# Design review: a nanobody against a Lachnospiraceae carrier domain-containing protein

The nanobody covered a mostly helical surface of a carrier domain-containing protein from a Lachnospiraceae bacterium, where a hydrophobic patch lay beside a run of charged side chains.

Target sequence: MGEYNNMAQYTRDEIKEKTLKIIHNCVPELDGVEITESSVVNTDMGMDSMNFILVICKIEAEFDIKIPNRQWNRLRTFGQLVDAIEKYSKK

Starting nanobody: QVQLVESGGGLVQAGGSLRLSCAASGYISRIMVIGWFRQAPGKEREGVAAMLINGDITLYADSVKGRFTISRDKGKNTVYLQMDSLKPEDTATYYCAAIVRLGPAGSSDHWGQGTQVTVSS

This is the structural model for those sequences.
């Protein structure tokens, strides 16, 4: 029995754009800072653990997804965060 | 809508303790995370402690680790910040804040009115 729904709604570029808007809202100090997929969350993006939790919660709400809590510690770069959003958006 | 009301602030000598309370009411079933922020005069607001509403994850600012403890009263929808070994640099207005899930997508931030904590040497 196959899946009845296809929930893939966003390209990777669209996910990056929406996610960056959330990050800039939570960490306004990043305006004008170049963020690439290799940017490290807590150093290159200046995101402390508190801001990271807030960003993840807003991402879950924005994309209507659940990223398992045990996975959160593995999301160390912007690219890894986007990878997780892609993965959990494909139901 | 969610309402957050802080209490428990006050004046205390260095080395002392205070317990802040944040009572949540309204559409509280949609709260995803709740926590404490603080702001001293002339400084930017900073996160102090937060927890997922289910309690699985708690986080603390490095400056308060080992001294502050966030906790939740299961029956009353109240979140506490136990502040021990207080230092003058902990002096600030402390705010309770929550992220609340909206409909199928989106979230909103909710803030309490703030409660003053003053630590004298």
């Amino acid at each position: 029995m196959g899946e009845y729904n296809n929930m893939a709604q966003y390209t990777r570029d669209e996910i990056k754009e929406k996610t960056l808007k959330i990050i800039h809202n939570c960490v306004p100090e990043l305006d004008g800072v170049e963020i690439t997929e290799s940017s490290v969350v807590n150093t290159d993006m200046g995101m402390d653990s508190m801001n990271f939790i807030l960003v993840i919660c807003k991402i879950e709400a924005e994309f209507d997804i659940k990223i398992p809590n045990r996975q959160w510690n593995r999301l160390r770069t912007f690219g890894q965060l986007v990878d997780a959003i892609e993965k959990y958006s494909k139901k | 809508q969610v309402q957050l009301v802080e209490s428990g602030g006050g004046l205390v000598q260095a080395g002392g303790s205070l317990r802040l309370s944040c009572a949540a009411s309204g559409y509280i079933s949609r709260i995803m995370v709740i926590g404490w922020f603080r702001q001293a005069p002339g400084k930017e607001r900073e996160g102090v402690a937060a927890m997922l509403i289910n309690g699985d994850i708690t986080l603390y600012a490095d400056s308060v680790k080992g001294r502050f403890t966030i906790s939740r009263d299961k029956g009353k929808n109240t979140v506490y910040l136990q502040m021990d070994s207080l230092k003058p640099e902990d002096t600030a207005t402390y705010y309770c804040a929550a992220i609340v899930r909206l409909g199928p997508a989106g979230s909103s931030d909710h803030w309490g009115q703030g409660t003053q904590v003053t630590v004298s040497s």

The target's Met50, Ile53, Leu54, Cys57, Ala61 and Trp72 formed the nonpolar part of the site, while Lys58, Glu60, Glu62 and the loop residue Asp64 supplied charge. All structures and outcomes here were computed, and none was confirmed by experiment. Every edit was made in the binder, each time on the best design so far.

## 1. M32P/L52Q

In the starting binder, Met32 of CDR1 rested against the target's Cys57 and Ala61, and Leu52 of CDR2 against its Cys57 and Trp72. The variant was predicted to diminish binding and was set aside. It had no reliable placement on the target, possibly because proline constrained the loop and glutamine brought a polar amide to a hydrophobic patch.

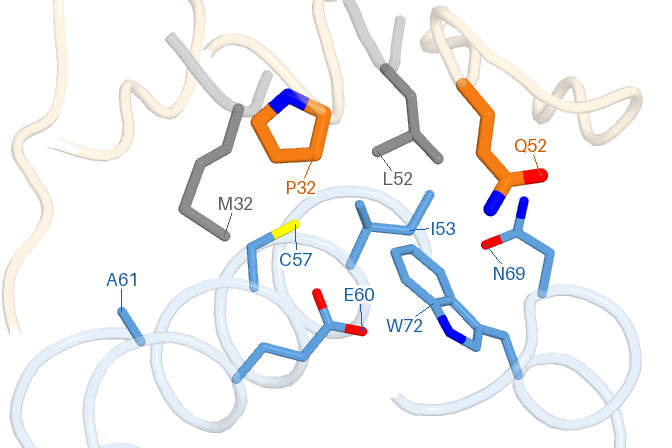
M32P/L52Q near target Cys57, Ala61 and Trp72, with old side chains in gray, new ones in orange and target residues in blue. Dashes in these pictures mark polar contacts in a single prediction; the text goes by what most predictions agree on, which may be fewer bonds.

## 2. G103P/A105Y

Both edits lay in CDR3, where Gly103 had no consistent contact and Ala105 only grazed the target's Ala61 and Glu62. Predicted affinity increased, and both edits were carried forward. Tyr105 lay against the target's Phe63 and Asp64, while Pro103 found no regular partner. The larger ring probably covered more surface, and proline may have stiffened the loop, but their contributions could not be separated.

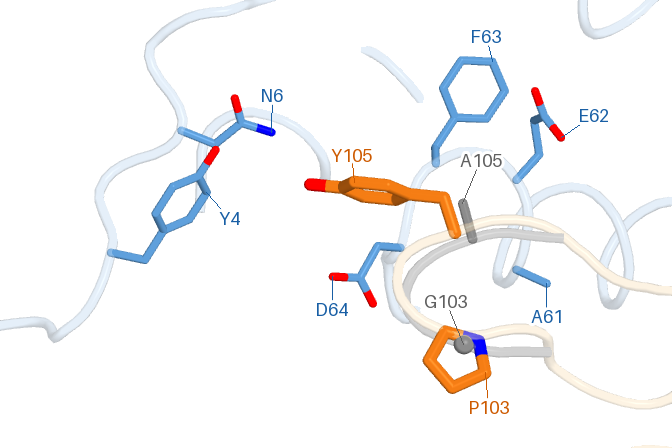
G103P/A105Y with target Ala61, Glu62, Phe63 and Asp64.

## 3. M32H/L52F

Rings replaced the binder's Met32 and Leu52, which between them covered the target's Cys57, Ala61 and Trp72. The calculation strongly disfavored this variant relative to the best design so far, and gave no dependable binding geometry. Phenylalanine preserved hydrophobicity, so the difficulty may have been the shape of either rigid ring or the polarity of histidine.

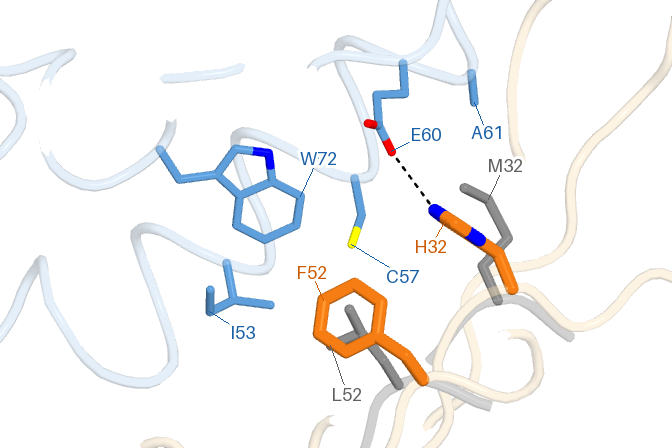
M32H/L52F beside target Cys57, Ala61 and Trp72.

## 4. M32A/G106S

The binder's Met32 touched target Cys57 and Ala61, and its Gly106 made a backbone-to-backbone hydrogen bond with that same alanine. Editing both was predicted to be highly deleterious, and the nanobody's position became uncertain. Alanine lacks the reach of methionine, while serine adds a side chain where the backbones came close, so either edit could have loosened the hold around target Ala61.

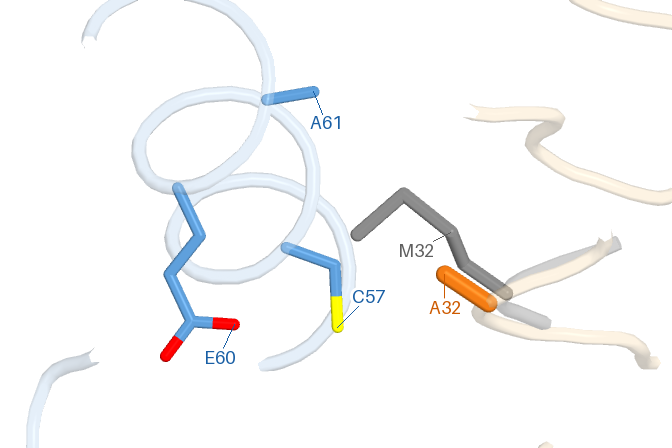
M32A with target Cys57, Glu60 and Ala61.

## 5. G106F/D109N

This variant altered two polar links from CDR3: the hydrogen bond from Gly106 to target Ala61 and the salt bridge from Asp109 to target Lys58. Predicted affinity decreased sharply, and no trustworthy complex emerged. Asparagine resembles aspartate in size but lacks the charge that complements lysine, and phenylalanine may have crowded the backbone contact.

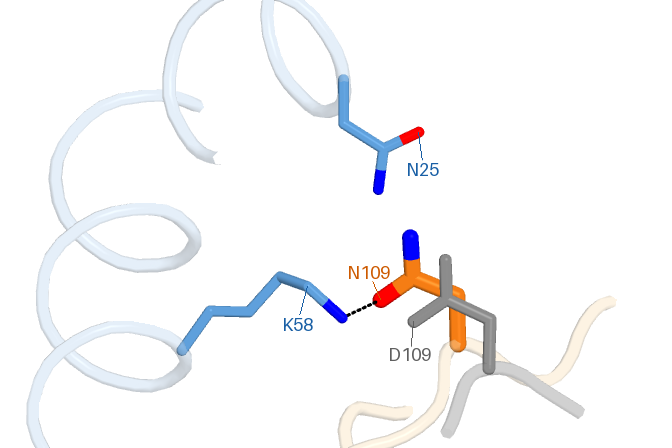
D109N with target Asn25 and Lys58.

## 6. T58I/I99V

Thr58 in CDR2 had no regular partner on the target, whereas Ile99 in CDR3 leaned on the target's Leu54 and Lys58. The pair was predicted to boost binding, and the variant became the best design so far. Val99 kept only the Lys58 contact, Ile58 made no steady one, and the binder's neighboring Leu59 gained a contact with target Ser49. A small resettling of the interface may have helped, though the contacts did not show which edit mattered.

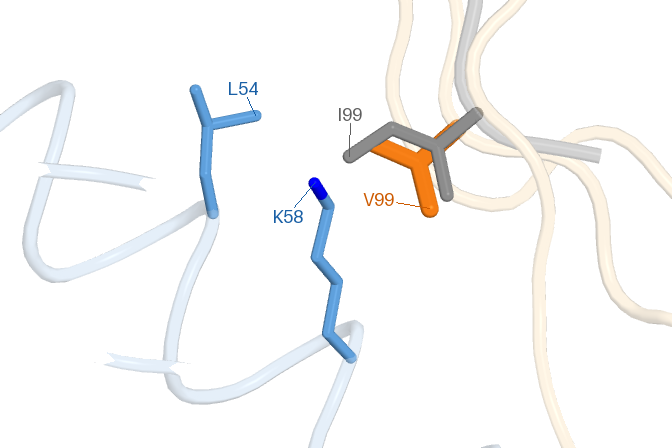
I99V beside target Leu54 and Lys58.

## 7. I57D/G106L

By this stage the binder's Ile57, in CDR2, touched target Ile53, Asn69 and Trp72, and its Gly106 still bonded to target Ala61. The variant was far inferior by the score and could not be placed with confidence. Burying aspartate among largely nonpolar neighbors would be costly, and leucine may have obstructed the approach of the CDR3 backbone.

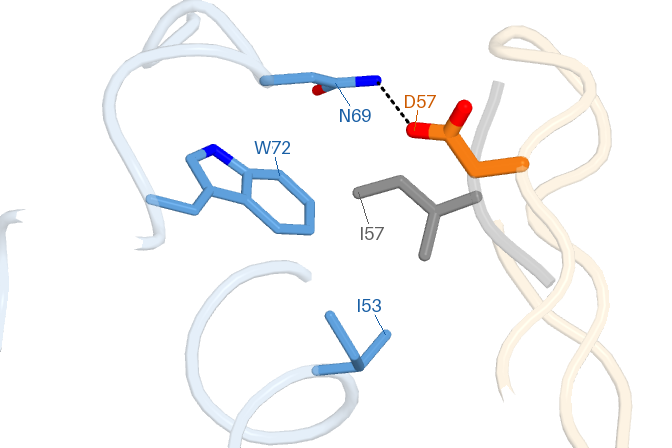
I57D among target Ile53, Asn69 and Trp72.

## 8. P104L/G106N

Pro104 in CDR3 only brushed target Asp64, close to the bond between binder Gly106 and target Ala61. These edits were predicted to diminish binding greatly, leaving the bound arrangement unresolved. Proline restricts a backbone and glycine permits unusual turns, so replacing both could have changed the shape of the loop.

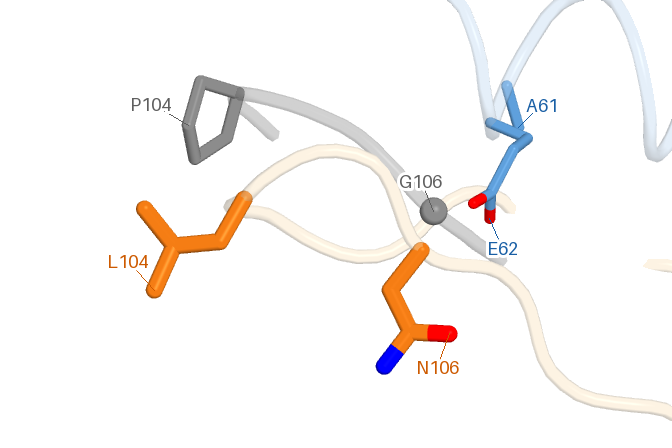
P104L/G106N with target Ala61 and Glu62.

## 9. Y105F/G106Y

The binder's Tyr105 now rested on target Glu62, next to the hydrogen bond from binder Gly106 to target Ala61. A large decrease in predicted affinity followed the edits, with no credible pose to inspect. Removing a hydroxyl was chemically the milder change, which made the bulky ring replacing glycine the likelier cause, although neither edit was tested alone.

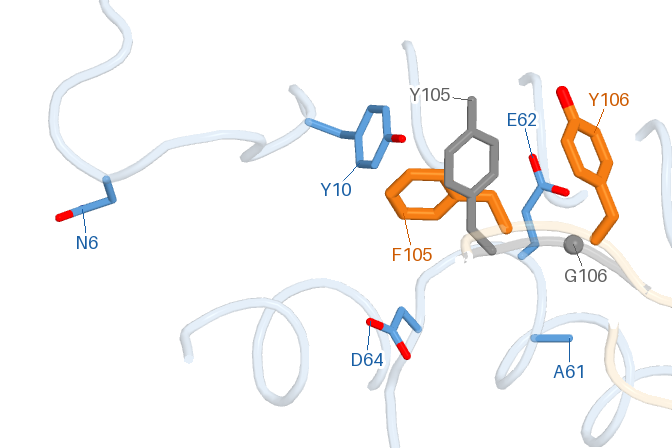
Y105F/G106Y near target Ala61, Glu62 and Asp64.

## 10. N54F/R101P

Asn54 in CDR2 made only glancing contact with target Asn69. Arg101 in CDR3 lay against target Ala61 and formed a salt bridge with target Asp64. The variant was heavily disfavored by the calculation, and its contacts could not be assigned reliably. Proline offers neither the reach nor the charge of arginine, a plausible cause, while the part played by phenylalanine remained unknown.

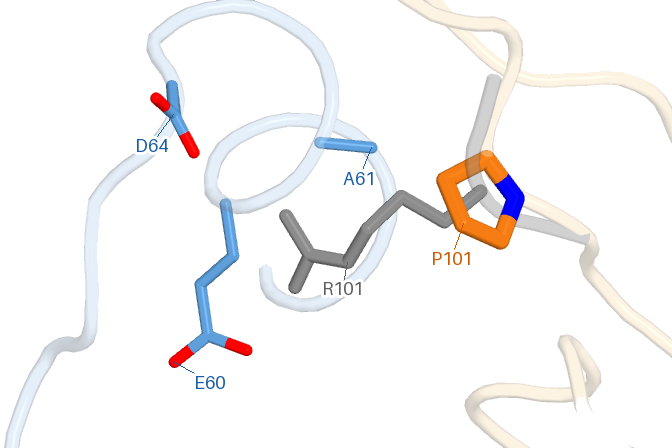
R101P with target Glu60, Ala61 and Asp64.

## 11. R101W/S107E

The binder's Arg101, the partner of target Asp64, was replaced together with its Ser107, which skimmed target Lys58 and Ala61. The combination was predicted to be strongly deleterious and yielded no well-defined complex. Removing a positive charge while adding a negative one probably made CDR3 a poor match for the target's acidic Glu60, Glu62 and Asp64.

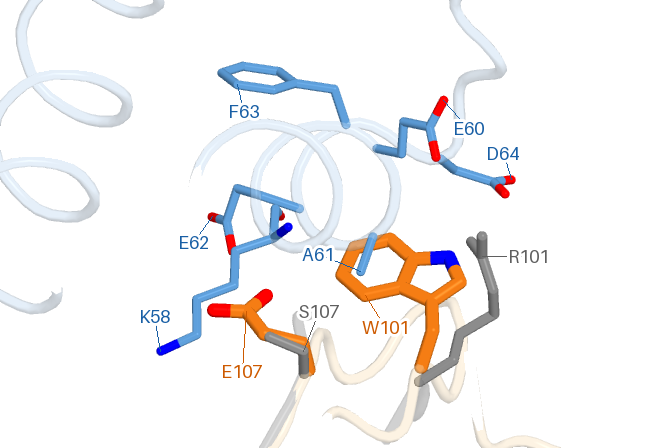
R101W/S107E laid onto the earlier design's pose, with target Lys58, Glu60, Ala61, Glu62 and Asp64.

## 12. I57Y/R101F

Aromatic residues replaced binder Ile57, which touched target Ile53, Asn69 and Trp72, and binder Arg101, which engaged target Ala61 and Asp64. The result was inferior by the score.

The nanobody shifted, with Tyr57 on target Ile53 and Trp72 and Phe101 lacking any steady contact. Binder Val33 traded target Leu54 for Ile53, binder Phe37 picked up target Met50, and binder Asp56 lost a hydrogen bond to target Asn69. The new packing apparently did not compensate for losses that included the salt bridge.

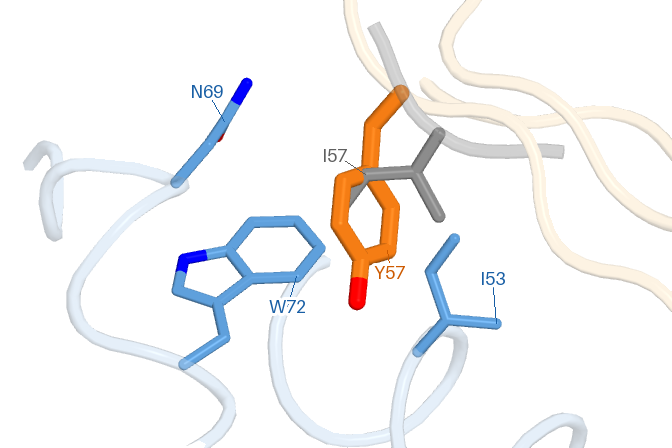
I57Y with target Ile53, Asn69 and Trp72.

## 13. A50I/I53G

In CDR2, Ala50 touched the target's Met50, while the binder's own Ile53 had no consistent contact. Predicted affinity increased greatly, and both edits were kept. The new Ile50 reached target Ile53 as well as Met50, and Gly53 still had no steady partner. The gain came despite loss of the hydrogen bond from binder Asp56 to target Asn69. Isoleucine plausibly filled hydrophobic space that alanine had left open, although glycine may also have helped by relaxing the loop.

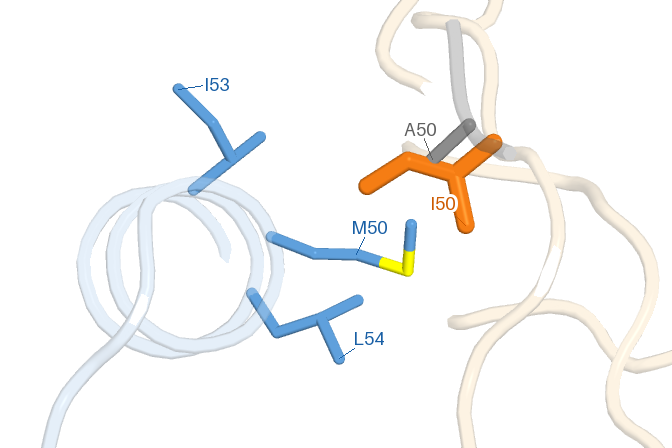
A50I beside target Met50, Ile53 and Leu54.

## 14. I50F/Y105V

Binder Ile50 spanned target Met50 and Ile53, and binder Tyr105 lay on target Glu62. Replacing them was predicted to diminish binding markedly. Phe50 touched target Met50 and Leu54 but no longer Ile53, and binder Leu59 lost target Ser49. Val105 retained the contact with target Glu62. The phenyl ring may have fitted the patch poorly, or valine may have covered less surface than tyrosine.

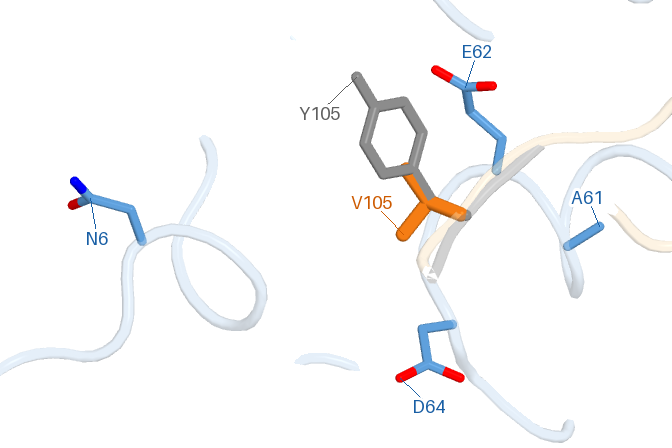
Y105V with target Asn6, Ala61, Glu62 and Asp64.

## 15. I50L/G106T

Binder Ile50, on target Met50 and Ile53, became its isomer leucine, and binder Gly106, bonded to target Ala61, became threonine. The variant was far inferior to the best design so far by the score.

Like phenylalanine, Leu50 exchanged target Ile53 for Leu54. Thr106 lost the hydrogen bond and merely grazed target Ala61, while binder Val33 and Tyr105 lost target Leu54 and Glu62, respectively. This suggested that a side chain at position 106 displaced CDR3, though the altered branching at position 50 could have contributed.

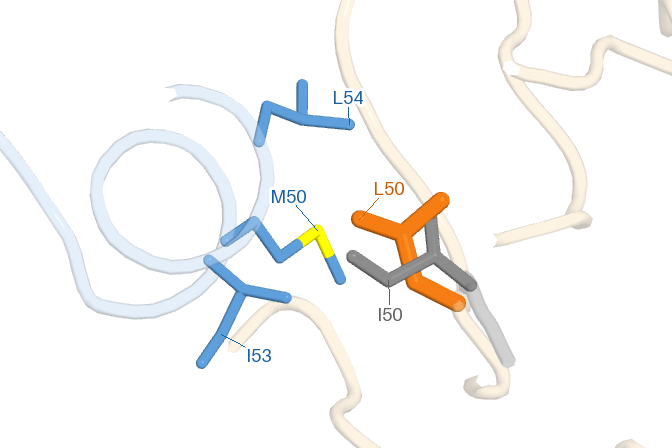
I50L beside target Met50, Ile53 and Leu54.

## 16. M32R/D109K

Positive residues replaced binder Met32, which covered target Cys57 and Ala61, and binder Asp109, which paired with target Lys58. Predicted affinity decreased steeply, and the nanobody had no convincing placement. Lysine probably turned an attraction into a repulsion, while arginine brought a charge to a nonpolar contact.

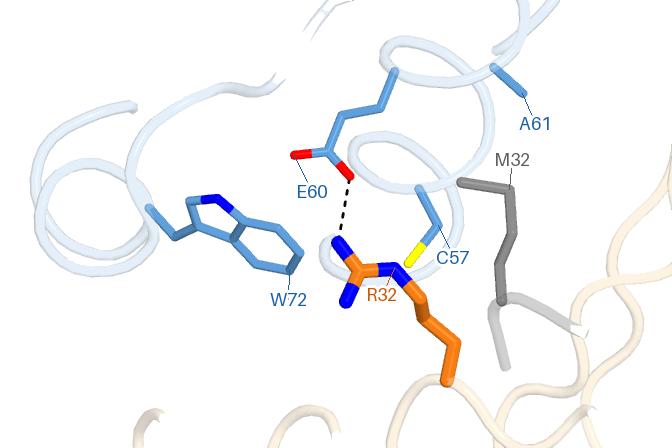
M32R with target Cys57, Glu60, Ala61 and Trp72.

## 17. R101D/G106P

The binder's Arg101 and Gly106 both contacted target Ala61, with the arginine also bridging to target Asp64. The calculation disfavored the variant by a wide margin and left its pose in doubt. Aspartate would be expected to repel target Asp64, and proline, which is rigid and has no backbone amide hydrogen, may have been incompatible with the bond that glycine made.

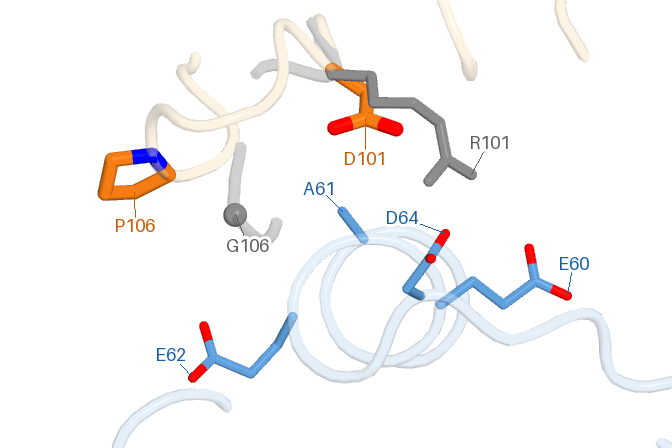
R101D/G106P near target Glu60, Ala61, Glu62 and Asp64.

## 18. I57L/V99A

In the best design so far, binder Ile57 rested on target Trp72 and binder Val99 on target Lys58. The edits were predicted to be deleterious and were not kept. Leu57 touched target Ile53 instead of Trp72, and Ala99 scarcely reached target Leu54 and Lys58. Since the earlier step from isoleucine to valine had been part of a favored variant, position 99 seemed to tolerate some trimming, with alanine perhaps too short. The lost tryptophan contact was an equally plausible cause.

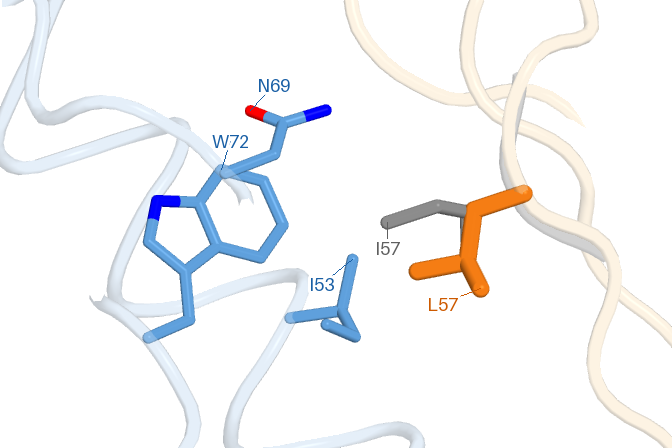
I57L with target Ile53, Asn69 and Trp72.

## The final design and what the target wants

The best design overall was variant 13, which carried A50I/I53G/T58I/I99V/G103P/A105Y. It was far superior to the start by the score, and its interface was predicted with confidence.

Final nanobody: QVQLVESGGGLVQAGGSLRLSCAASGYISRIMVIGWFRQAPGKEREGVAIMLGNGDIILYADSVKGRFTISRDKGKNTVYLQMDSLKPEDTATYYCAAVVRLPPYGSSDHWGQGTQVTVSS

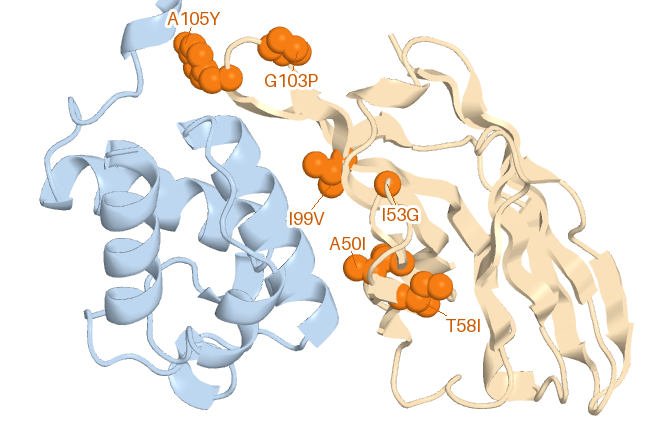
The final complex, with the target in pale blue, the binder in pale orange and side chains that differ from the start as orange spheres.

Over the hydrophobic patch, the predictions favored nonpolar, nonaromatic binder side chains: Met32 on target Cys57 and Ala61, Ile50 on target Met50 and Ile53, and Leu52 and Ile57 on target Trp72. The binder's Val33 and Leu59 completed this surface but were never varied. Shape appeared to matter, since even variants with leucine in place of isoleucine at 50 or 57 were disfavored.

Along the charged edge, the predictions favored complementary charges, with binder Arg101 facing target Asp64 and binder Asp109 facing target Lys58. They also favored a mid-sized Val99 against that lysine, Tyr105 beside target Glu62, and Gly106 for the backbone bond to target Ala61. Every variant that replaced this glycine was strongly disfavored.

Because edits always came in pairs, each preference remained an inference. Taken together, the predictions argued against any side chain at binder position 106, against removing or reversing the charges at 101 and 109, and against polar groups or rings at 32, 52 and 57, or a ring at 50.